The starting design was a 94-residue minibinder that lay against a toxin from an uncultured Thermomicrobiales bacterium, possibly just one domain of that protein. Every structure and outcome here was computed, and none comes from an assay.

Target: MPVRNRRLILLPEAGRDVQAALHFTRERWGARQRSKYRSLLYDAMRGLIAYPELGPARDDLFPGCRSLPTGQHTVYYRITDAEIVVVRVLHRHQDAGELIRP

Starting binder: MEKEITEEQAEELIKEIKSFAKKNGIKFSERFFKQAKFYLRSQVAGYPGITAKEVVSQLKVIFKSRAKNTGMDNSPAFKKLLKFMDKLAKKYNQ

Backbone model:
């Protein structure tokens, strides 16, 4: 059985979502908390490489979608043979049904 | 009213959950518990002011997902685990 060695890929929108989250954190709590929150976001996403099914299925959003609560955000992702593909990183108060469209 | 959970309390909380799961015949893998511990540690370290209630809420999400993957999400044992997690949220909120 081949060992799966997936890469973590953030789609452009997810990358922008992360930067927005980190900017908000810095404005509210300063640079130290921004650094800690960045580690939280990326540690959670890297953890999906080791355990891709950690987050529940969200096929209601799009086929193959999974979500993982991460701090005040939710990481929305899908799994391929080679990748963990992060589609969006949305604040818990944002409406995923409106913001995540195929 | 809601108290921040400490790193030390969070480590004890996940240990208690694991012990309770084992005593009640819930056979989640060591790999799963390792990832749950890593997930929890990241939350507590990176999210200022996180409470025991919020930690339990987030853990329930990943535990329910794991239980569903093995068909045990509606079992009496798993329901007891979820209620035990609620007790822990109250315990560490004091």
């Amino acid at each position: 059985m081949p060992v799966r060695n997936r890469r973590l890929i953030l789609l452009p929108e997810a990358g922008r979502d992360v930067q927005a989250a980190l900017h908000f954190t810095r404005e509210r709590w300063g640079a130290r908390q921004r650094s800690k929150y960045r580690s939280l976001l990326y540690d959670a996403m890297r953890g999906l490489i080791a355990y891709p099914e950690l987050g529940p299925a969200r096929d209601d959003l799009f086929p193959g979608c999974r979500s993982l609560p991460t701090g005040q955000h939710t990481v929305y992702y899908r799994i391929t043979d080679a990748e963990i593909v992060v589609v969006r990183v949305l604040h818990r108060h944002q409406d995923a049904g409106e913001l995540i469209r195929p | 009213m809601e108290k921040e959970i400490t790193e030390e309390q969070a480590e004890e909380l996940i240990k208690e959950i694991k012990s309770f799961a084992k005593k009640n015949g819930i056979k989640f893998s060591e790999r799963f518990f390792k990832q749950a511990k890593f997930y929890l540690r990241s939350q507590v370290a990176g999210y200022p002011g996180i409470t025991a209630k919020e930690v339990v809420s987030q853990l329930k999400v990943i535990f329910k997902s794991r239980a569903k993957n093995t068909g045990m999400d509606n079992s009496p044992a798993f329901k007891k685990l979820l209620k035990f997690m609620d007790k822990l949220a109250k315990k560490y909120n004091q």

The binder's second helix ran along the target, with Arg31, Phe32 and Gln35 gathered around target Tyr51, and Phe38, Tyr39 and Gln43 following on toward the target's strand at Leu68 to Thr70. In the next loop, binder Tyr47 and Pro48 reached target Gln72 and Gln33, respectively. The third helix covered target Leu54, Pro56 and Pro69. Each mutant was made from the best design so far, the baseline, and compared with it.

When I50Y and V61S went in together, the baseline was predicted to be by far the better binder. Binder Ile50, in the loop, had made no steady target contact, while Val61 had rested on target Pro56 and Pro69. The mutant could not be placed reliably. Serine offers those rings little nonpolar surface, but the bulkier tyrosine may also have mattered.

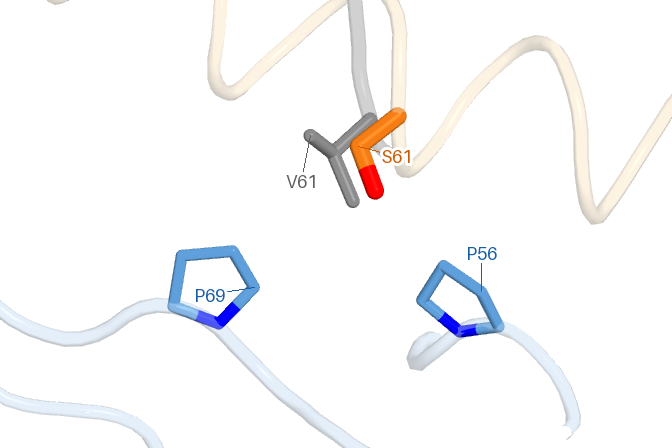
V61S beside target Pro56 and Pro69, with the old side chain gray, the new one orange and the target's residues blue. Only one of the repeated predictions is pictured each time, with dashes for its possible hydrogen bonds; the text follows the consensus of the predictions, so the two can differ.

V61R was likely, by the prediction, to be very detrimental to binding. The binder's new arginine still lay against target Pro69 but had lost Pro56. A compact, branched valine probably bridged the two prolines better than a long, charged chain could.

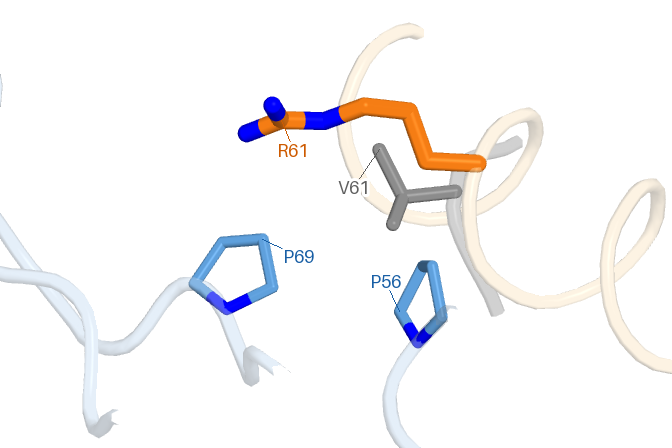
V61R with target Pro56 and Pro69.

The computed verdict on Q43S was greatly reduced binding. Binder Gln43 had leaned on target Thr70 and hydrogen-bonded to the backbone of Gly71. Serine only grazed them, presumably because it was polar but too short. Nearby, binder Ile62 picked up target Leu68, while binder Tyr39 let go of target Leu54.

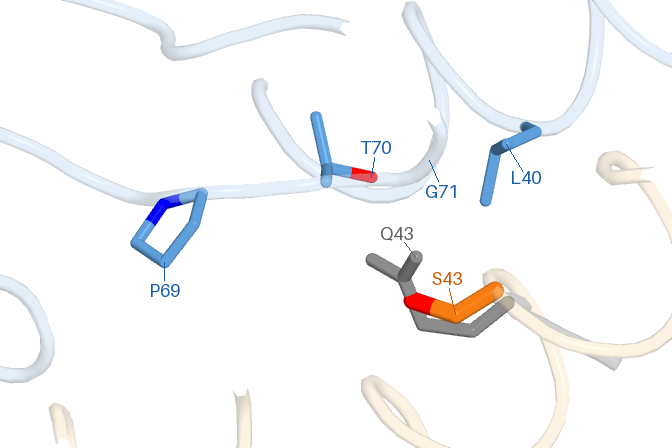
Q43S with target Leu40, Pro69, Thr70 and Gly71.

I'd sum up the prediction for F38G as much worse. The ring of binder Phe38 had lain against target Asp43, and glycine kept no lasting contact. Besides removing that surface, a glycine may have loosened the second helix, which carried much of the interface.

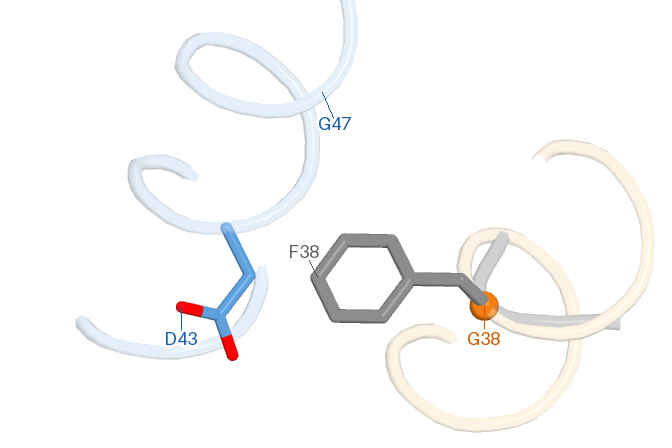
F38G with target Asp43 and Gly47.

With F32M, predicted binding came out far weaker than for the baseline. Binder Phe32 had packed against target Tyr51, and methionine did too, so the contacts did not explain the drop. Possibly a rigid aromatic ring suited that tyrosine better than a flexible chain.

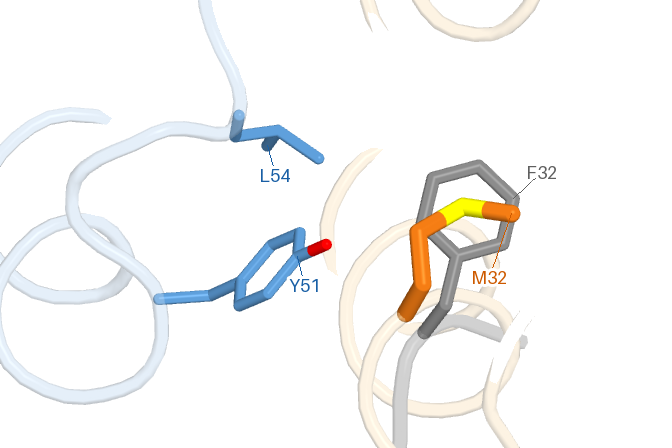
F32M with target Tyr51 and Leu54.

Once F38N and Y47H were both in, the baseline was expected to be the better binder. The binder's Asn38 lost the contact with target Asp43. His47 kept the tyrosine's hydrogen bond to target Gln72 but not its packing against Gly71 and Gln72, and binder Gln58 lost its bond to the Gly71 backbone. Both swaps gave up ring surface, so either could have contributed.

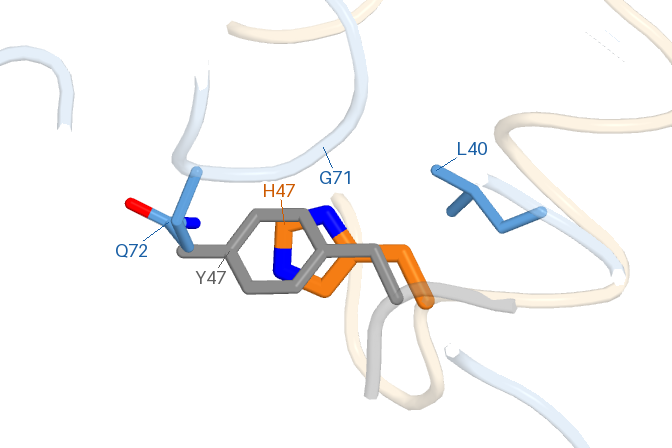
Y47H with target Leu40, Gly71 and Gln72.

R31Q with Y39L was predicted to be highly detrimental. The binder's Gln31 stayed against target Tyr51 but lacked the arginine's hydrogen bond to the Ala50 backbone. Binder Tyr39 had covered target Leu54, Leu68 and Pro69 and bonded to the Pro69 backbone, whereas leucine reached only Thr70. Binder Gln43 also lost its bond to target Gly71. New contacts from binder Ser42, Ala45 and Tyr47, to target Leu40, Gln33 and Trp29 respectively, apparently did not compensate.

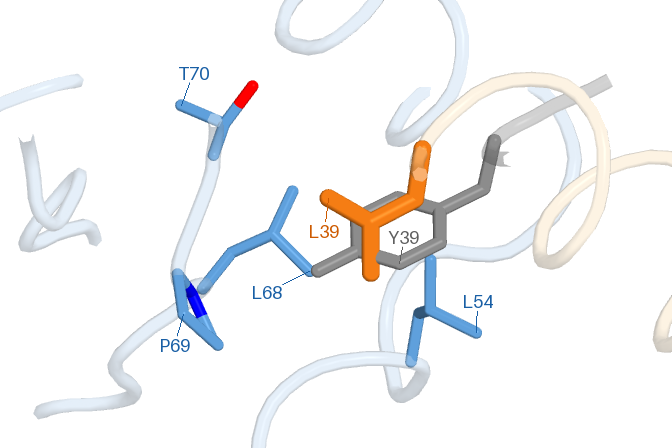
Y39L with target Leu54, Leu68, Pro69 and Thr70.

For Y47H alone, the modelled verdict was sharply reduced binding. Again the binder's histidine kept the hydrogen bond to target Gln72 and lost the packing on Gly71 and Gln72, suggesting that the bond alone was not enough. The contacts did not explain why it fared worse alone than alongside F38N.

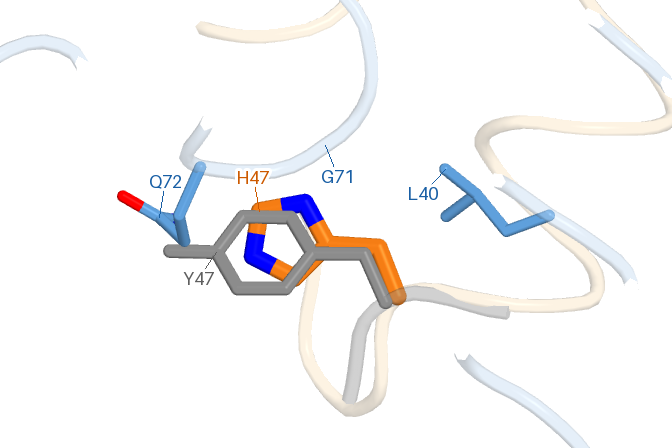
Y47H with target Leu40, Gly71 and Gln72.

Put briefly, G46M was predicted to be far worse. Binder Gly46, at the end of the second helix, had just brushed target Lys36, Tyr37 and Leu40, and the methionine mutant had no dependable pose. There may have been no room for a side chain, or the turn out of the helix may have needed glycine's backbone freedom.

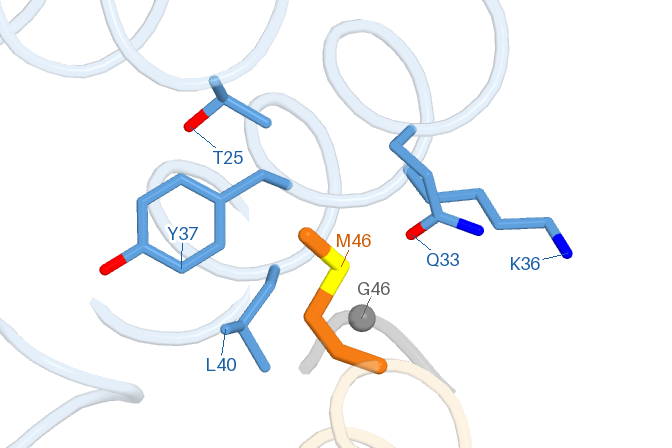
G46M with target Thr25, Gln33, Lys36, Tyr37 and Leu40.

With R31Q and Y39E, computed binding was much weaker than the baseline's, and the binder's position became uncertain. The pair removed the arginine that bonded to target Ala50 and put a carboxylate where tyrosine had covered target Leu54, Leu68 and Pro69. Burying a charge there would probably be costly, though the two effects could not be separated.

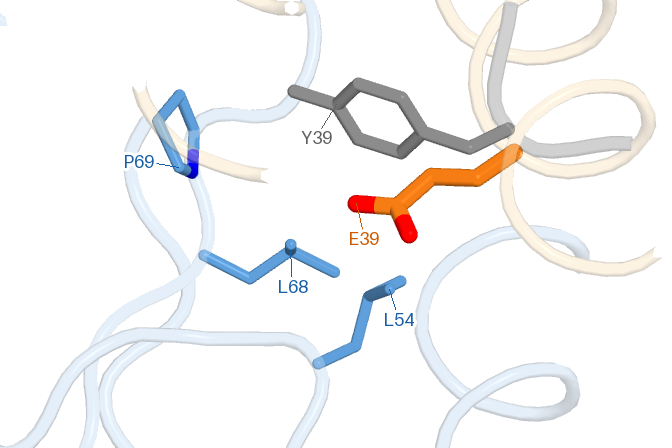
Y39E, laid onto the earlier design's pose, with target Leu54, Leu68 and Pro69.

Against R31Y combined with G46L, the baseline was predicted to be much the better binder. No trustworthy pose emerged. Tyrosine might not reproduce binder Arg31's bond to the target Ala50 backbone, and leucine again added bulk where glycine had sat by target Lys36, Tyr37 and Leu40. Either could have been responsible.

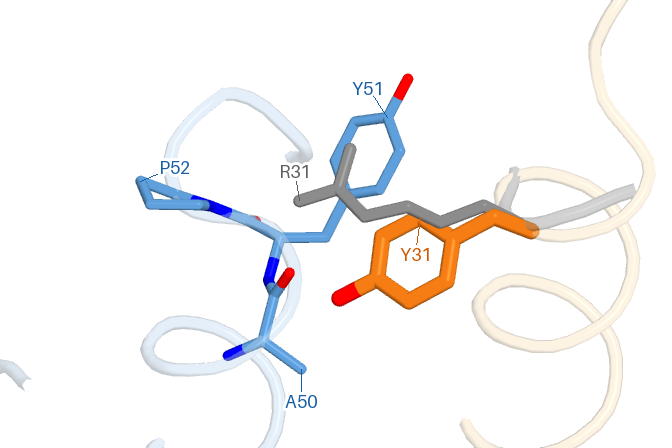
R31Y, laid onto the earlier design's pose, with target Ala50, Tyr51 and Pro52.

R31V was expected to be detrimental relative to the baseline. The binder's valine still touched target Tyr51, but its side chain could not hydrogen-bond to the Ala50 backbone. This single swap suggested that arginine earned its place by doing both jobs, its long stem packing while its tip donated the bond.

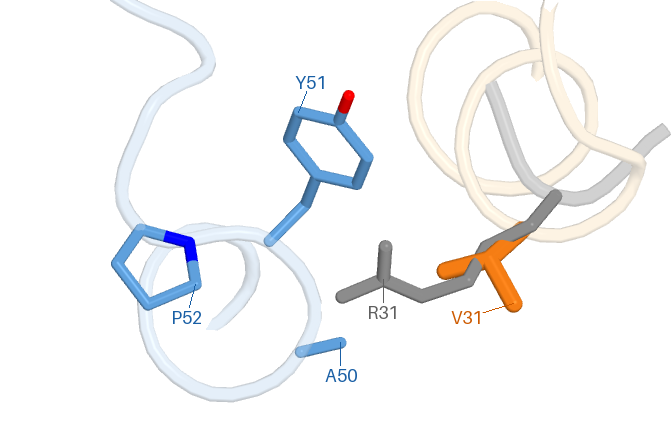
R31V with target Ala50, Tyr51 and Pro52.

The predicted verdict on G46Q with V61R was severely reduced binding. The mutant found no convincing placement. Arginine in place of binder Val61, over target Pro56 and Pro69, had already been costly alone, so this said little about whether a polar side chain could replace Gly46.

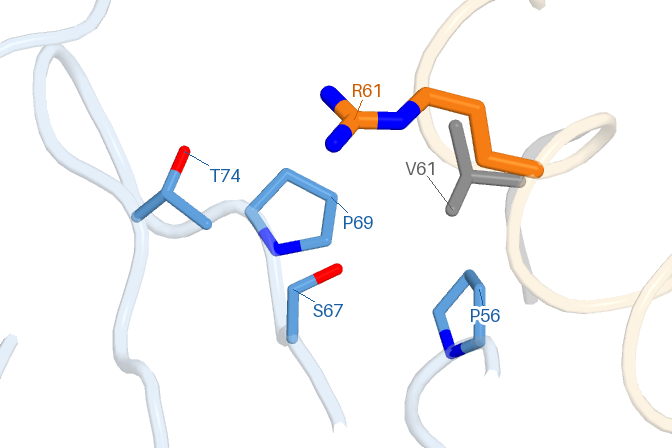
V61R with target Pro56, Ser67, Pro69 and Thr74.

I'd call the prediction for S42F with N69L much worse. Binder Ser42 had only skimmed target Leu40 and Asp43, and binder Asn69, in the third helix, had been in marginal contact with target Glu53. With both made larger and hydrophobic, the pose was unresolved. A light contact need not mean spare room, and the phenylalanine may have crowded the target's helix, but neither swap was tested alone.

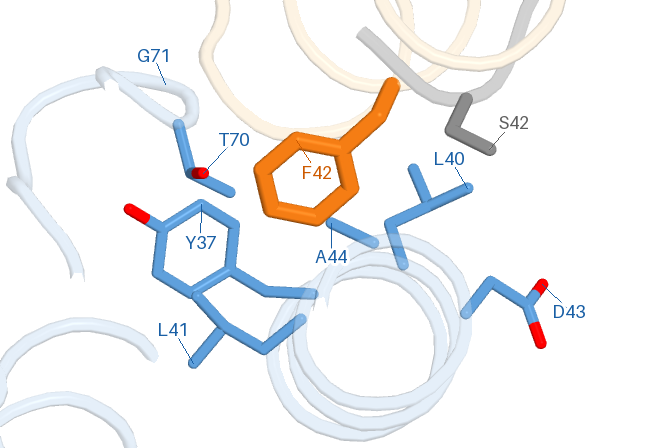
S42F with target Tyr37, Leu40, Leu41, Asp43, Ala44, Thr70 and Gly71.

With Y47F and N69P, modelled binding fell far below the baseline's. There was no reliable pose to inspect. Phenylalanine kept the binder's ring but lacked the hydroxyl for bonding to target Gln72, while proline, near target Glu53, could have disrupted the binder's third helix. The loss therefore could not be pinned on the hydroxyl.

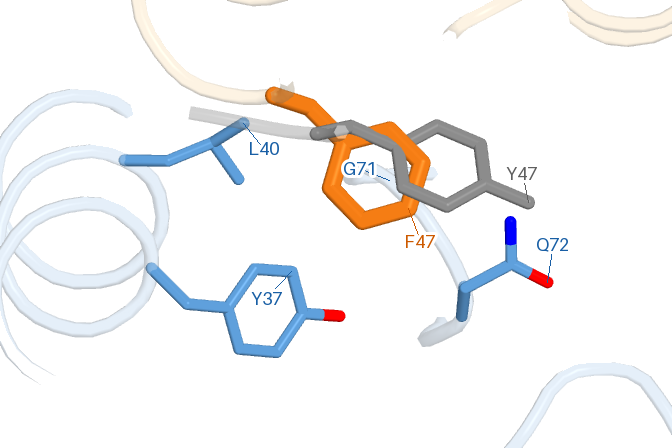
Y47F with target Tyr37, Leu40, Gly71 and Gln72.

When R66N went in, the baseline was predicted to be outperformed. The binder's asparagine hydrogen-bonded to target Tyr51, as the arginine had, and the gains appeared next door. Binder Ser65 now bonded to the backbone of target Glu53 and Gly55, and binder Asn69 to that of Glu53. The shorter side chain may have let the third helix settle closer to this loop. The mutant became the baseline.

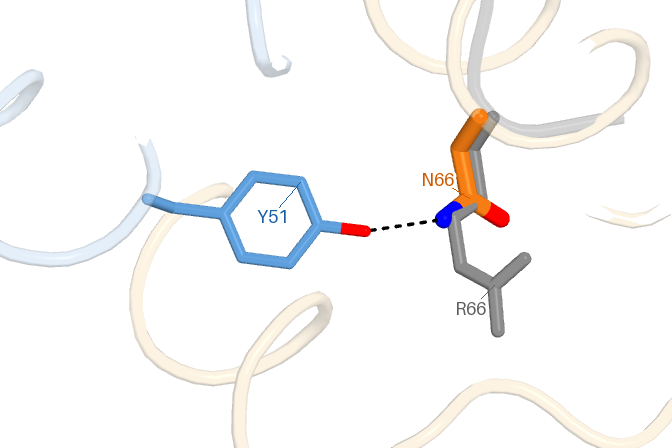
R66N with target Tyr51.

V61E with S65N was likely, on the computation, to be detrimental to binding. The binder's Asn65 kept the serine's packing on target Pro56 and its backbone bonds to Glu53 and Gly55, and added one to Leu54. But Glu61 hardly reached the two prolines that valine had covered, and binder Asn69 lost its bond to target Glu53. The glutamate was the likelier culprit, given the other polar swaps there, though it was not isolated.

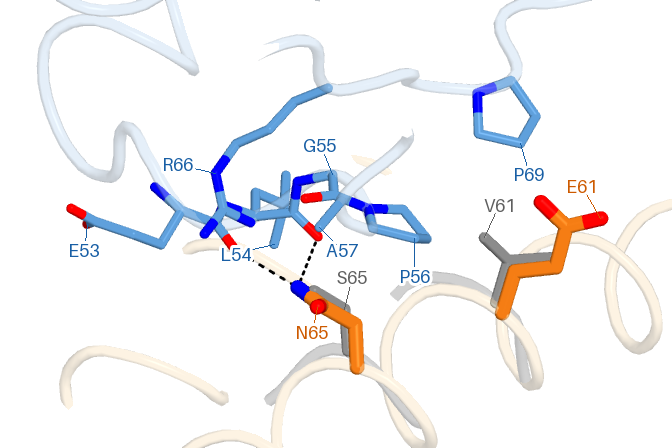
S65N and V61E with target Glu53, Leu54, Gly55, Pro56, Ala57, Arg66 and Pro69.

The computed verdict on E54N with Q58L was improved binding. Binder Glu54 had only grazed target Arg92, and asparagine made no steady contact. Leu58 traded the glutamine's bond to the target Gly71 backbone for packing on Pro69, a natural partner for a nonpolar side chain. Binder Gln43 gained target Leu40, and binder Pro48 gained target Trp29 and Tyr37, while binder Ser65 and Asn69 lost their bonds to target Glu53. Broader packing plausibly outweighed the lost hydrogen bonds, though neither swap could be credited alone. Both were kept.

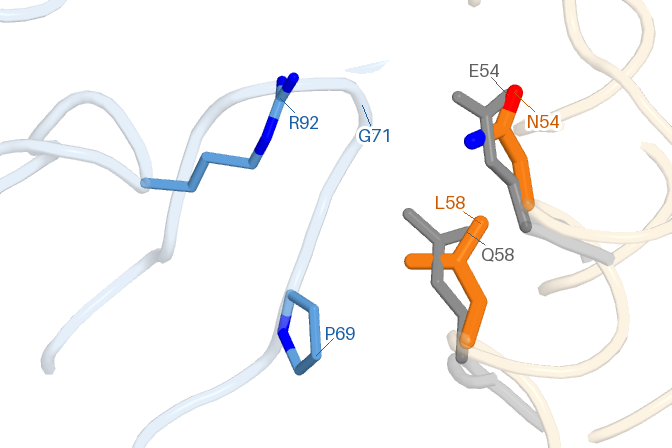
Q58L and E54N with target Pro69, Gly71 and Arg92.

The best design overall thus carried E54N, Q58L and R66N. It had a confidently modelled interface and was predicted to bind better than the start.

Final binder: MEKEITEEQAEELIKEIKSFAKKNGIKFSERFFKQAKFYLRSQVAGYPGITAKNVVSLLKVIFKSNAKNTGMDNSPAFKKLLKFMDKLAKKYNQ

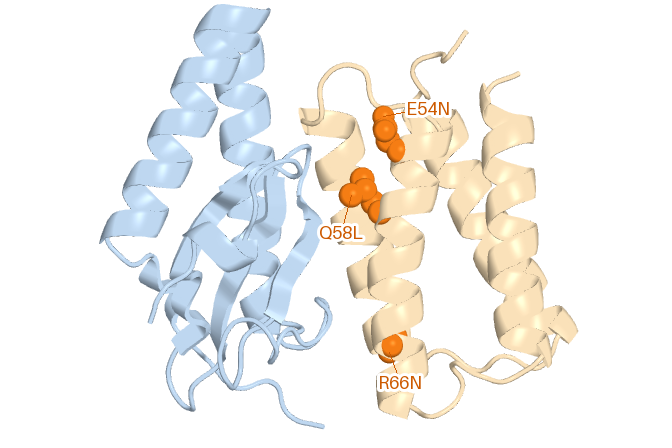
The whole final complex, with the target pale blue, the binder pale orange and the side chains that differ from the start as orange spheres.

The predictions favored a binder that covered the target's nonpolar patch at Leu54, Pro56, Leu68 and Pro69. Binder Tyr39 supplied a broad ring and a hydrogen bond there, with compact hydrophobic side chains at 58, 61 and 62 alongside. Around target Tyr51, they favored aromatic Phe32, an Arg31 that also reached the Ala50 backbone, and a short polar asparagine at 66. Further along, they preferred Phe38 against target Asp43, a Gln43 long enough to bond to the Gly71 backbone, and Tyr47 packed against target Gly71 and Gln72, with binder Pro48 resting on target Trp29, Gln33 and Tyr37.

The things to avoid, by these predictions, were polar or charged side chains at binder position 61, smaller or more flexible replacements for the interface aromatics, and added bulk at Gly46, whose backbone bonded to target Gln33 in the final model. Bulk at 42 and proline at 69 were also suspect, though tested only in pairs. Keeping or adding a hydrogen bond did not rescue predicted binding when the packing around it was lost.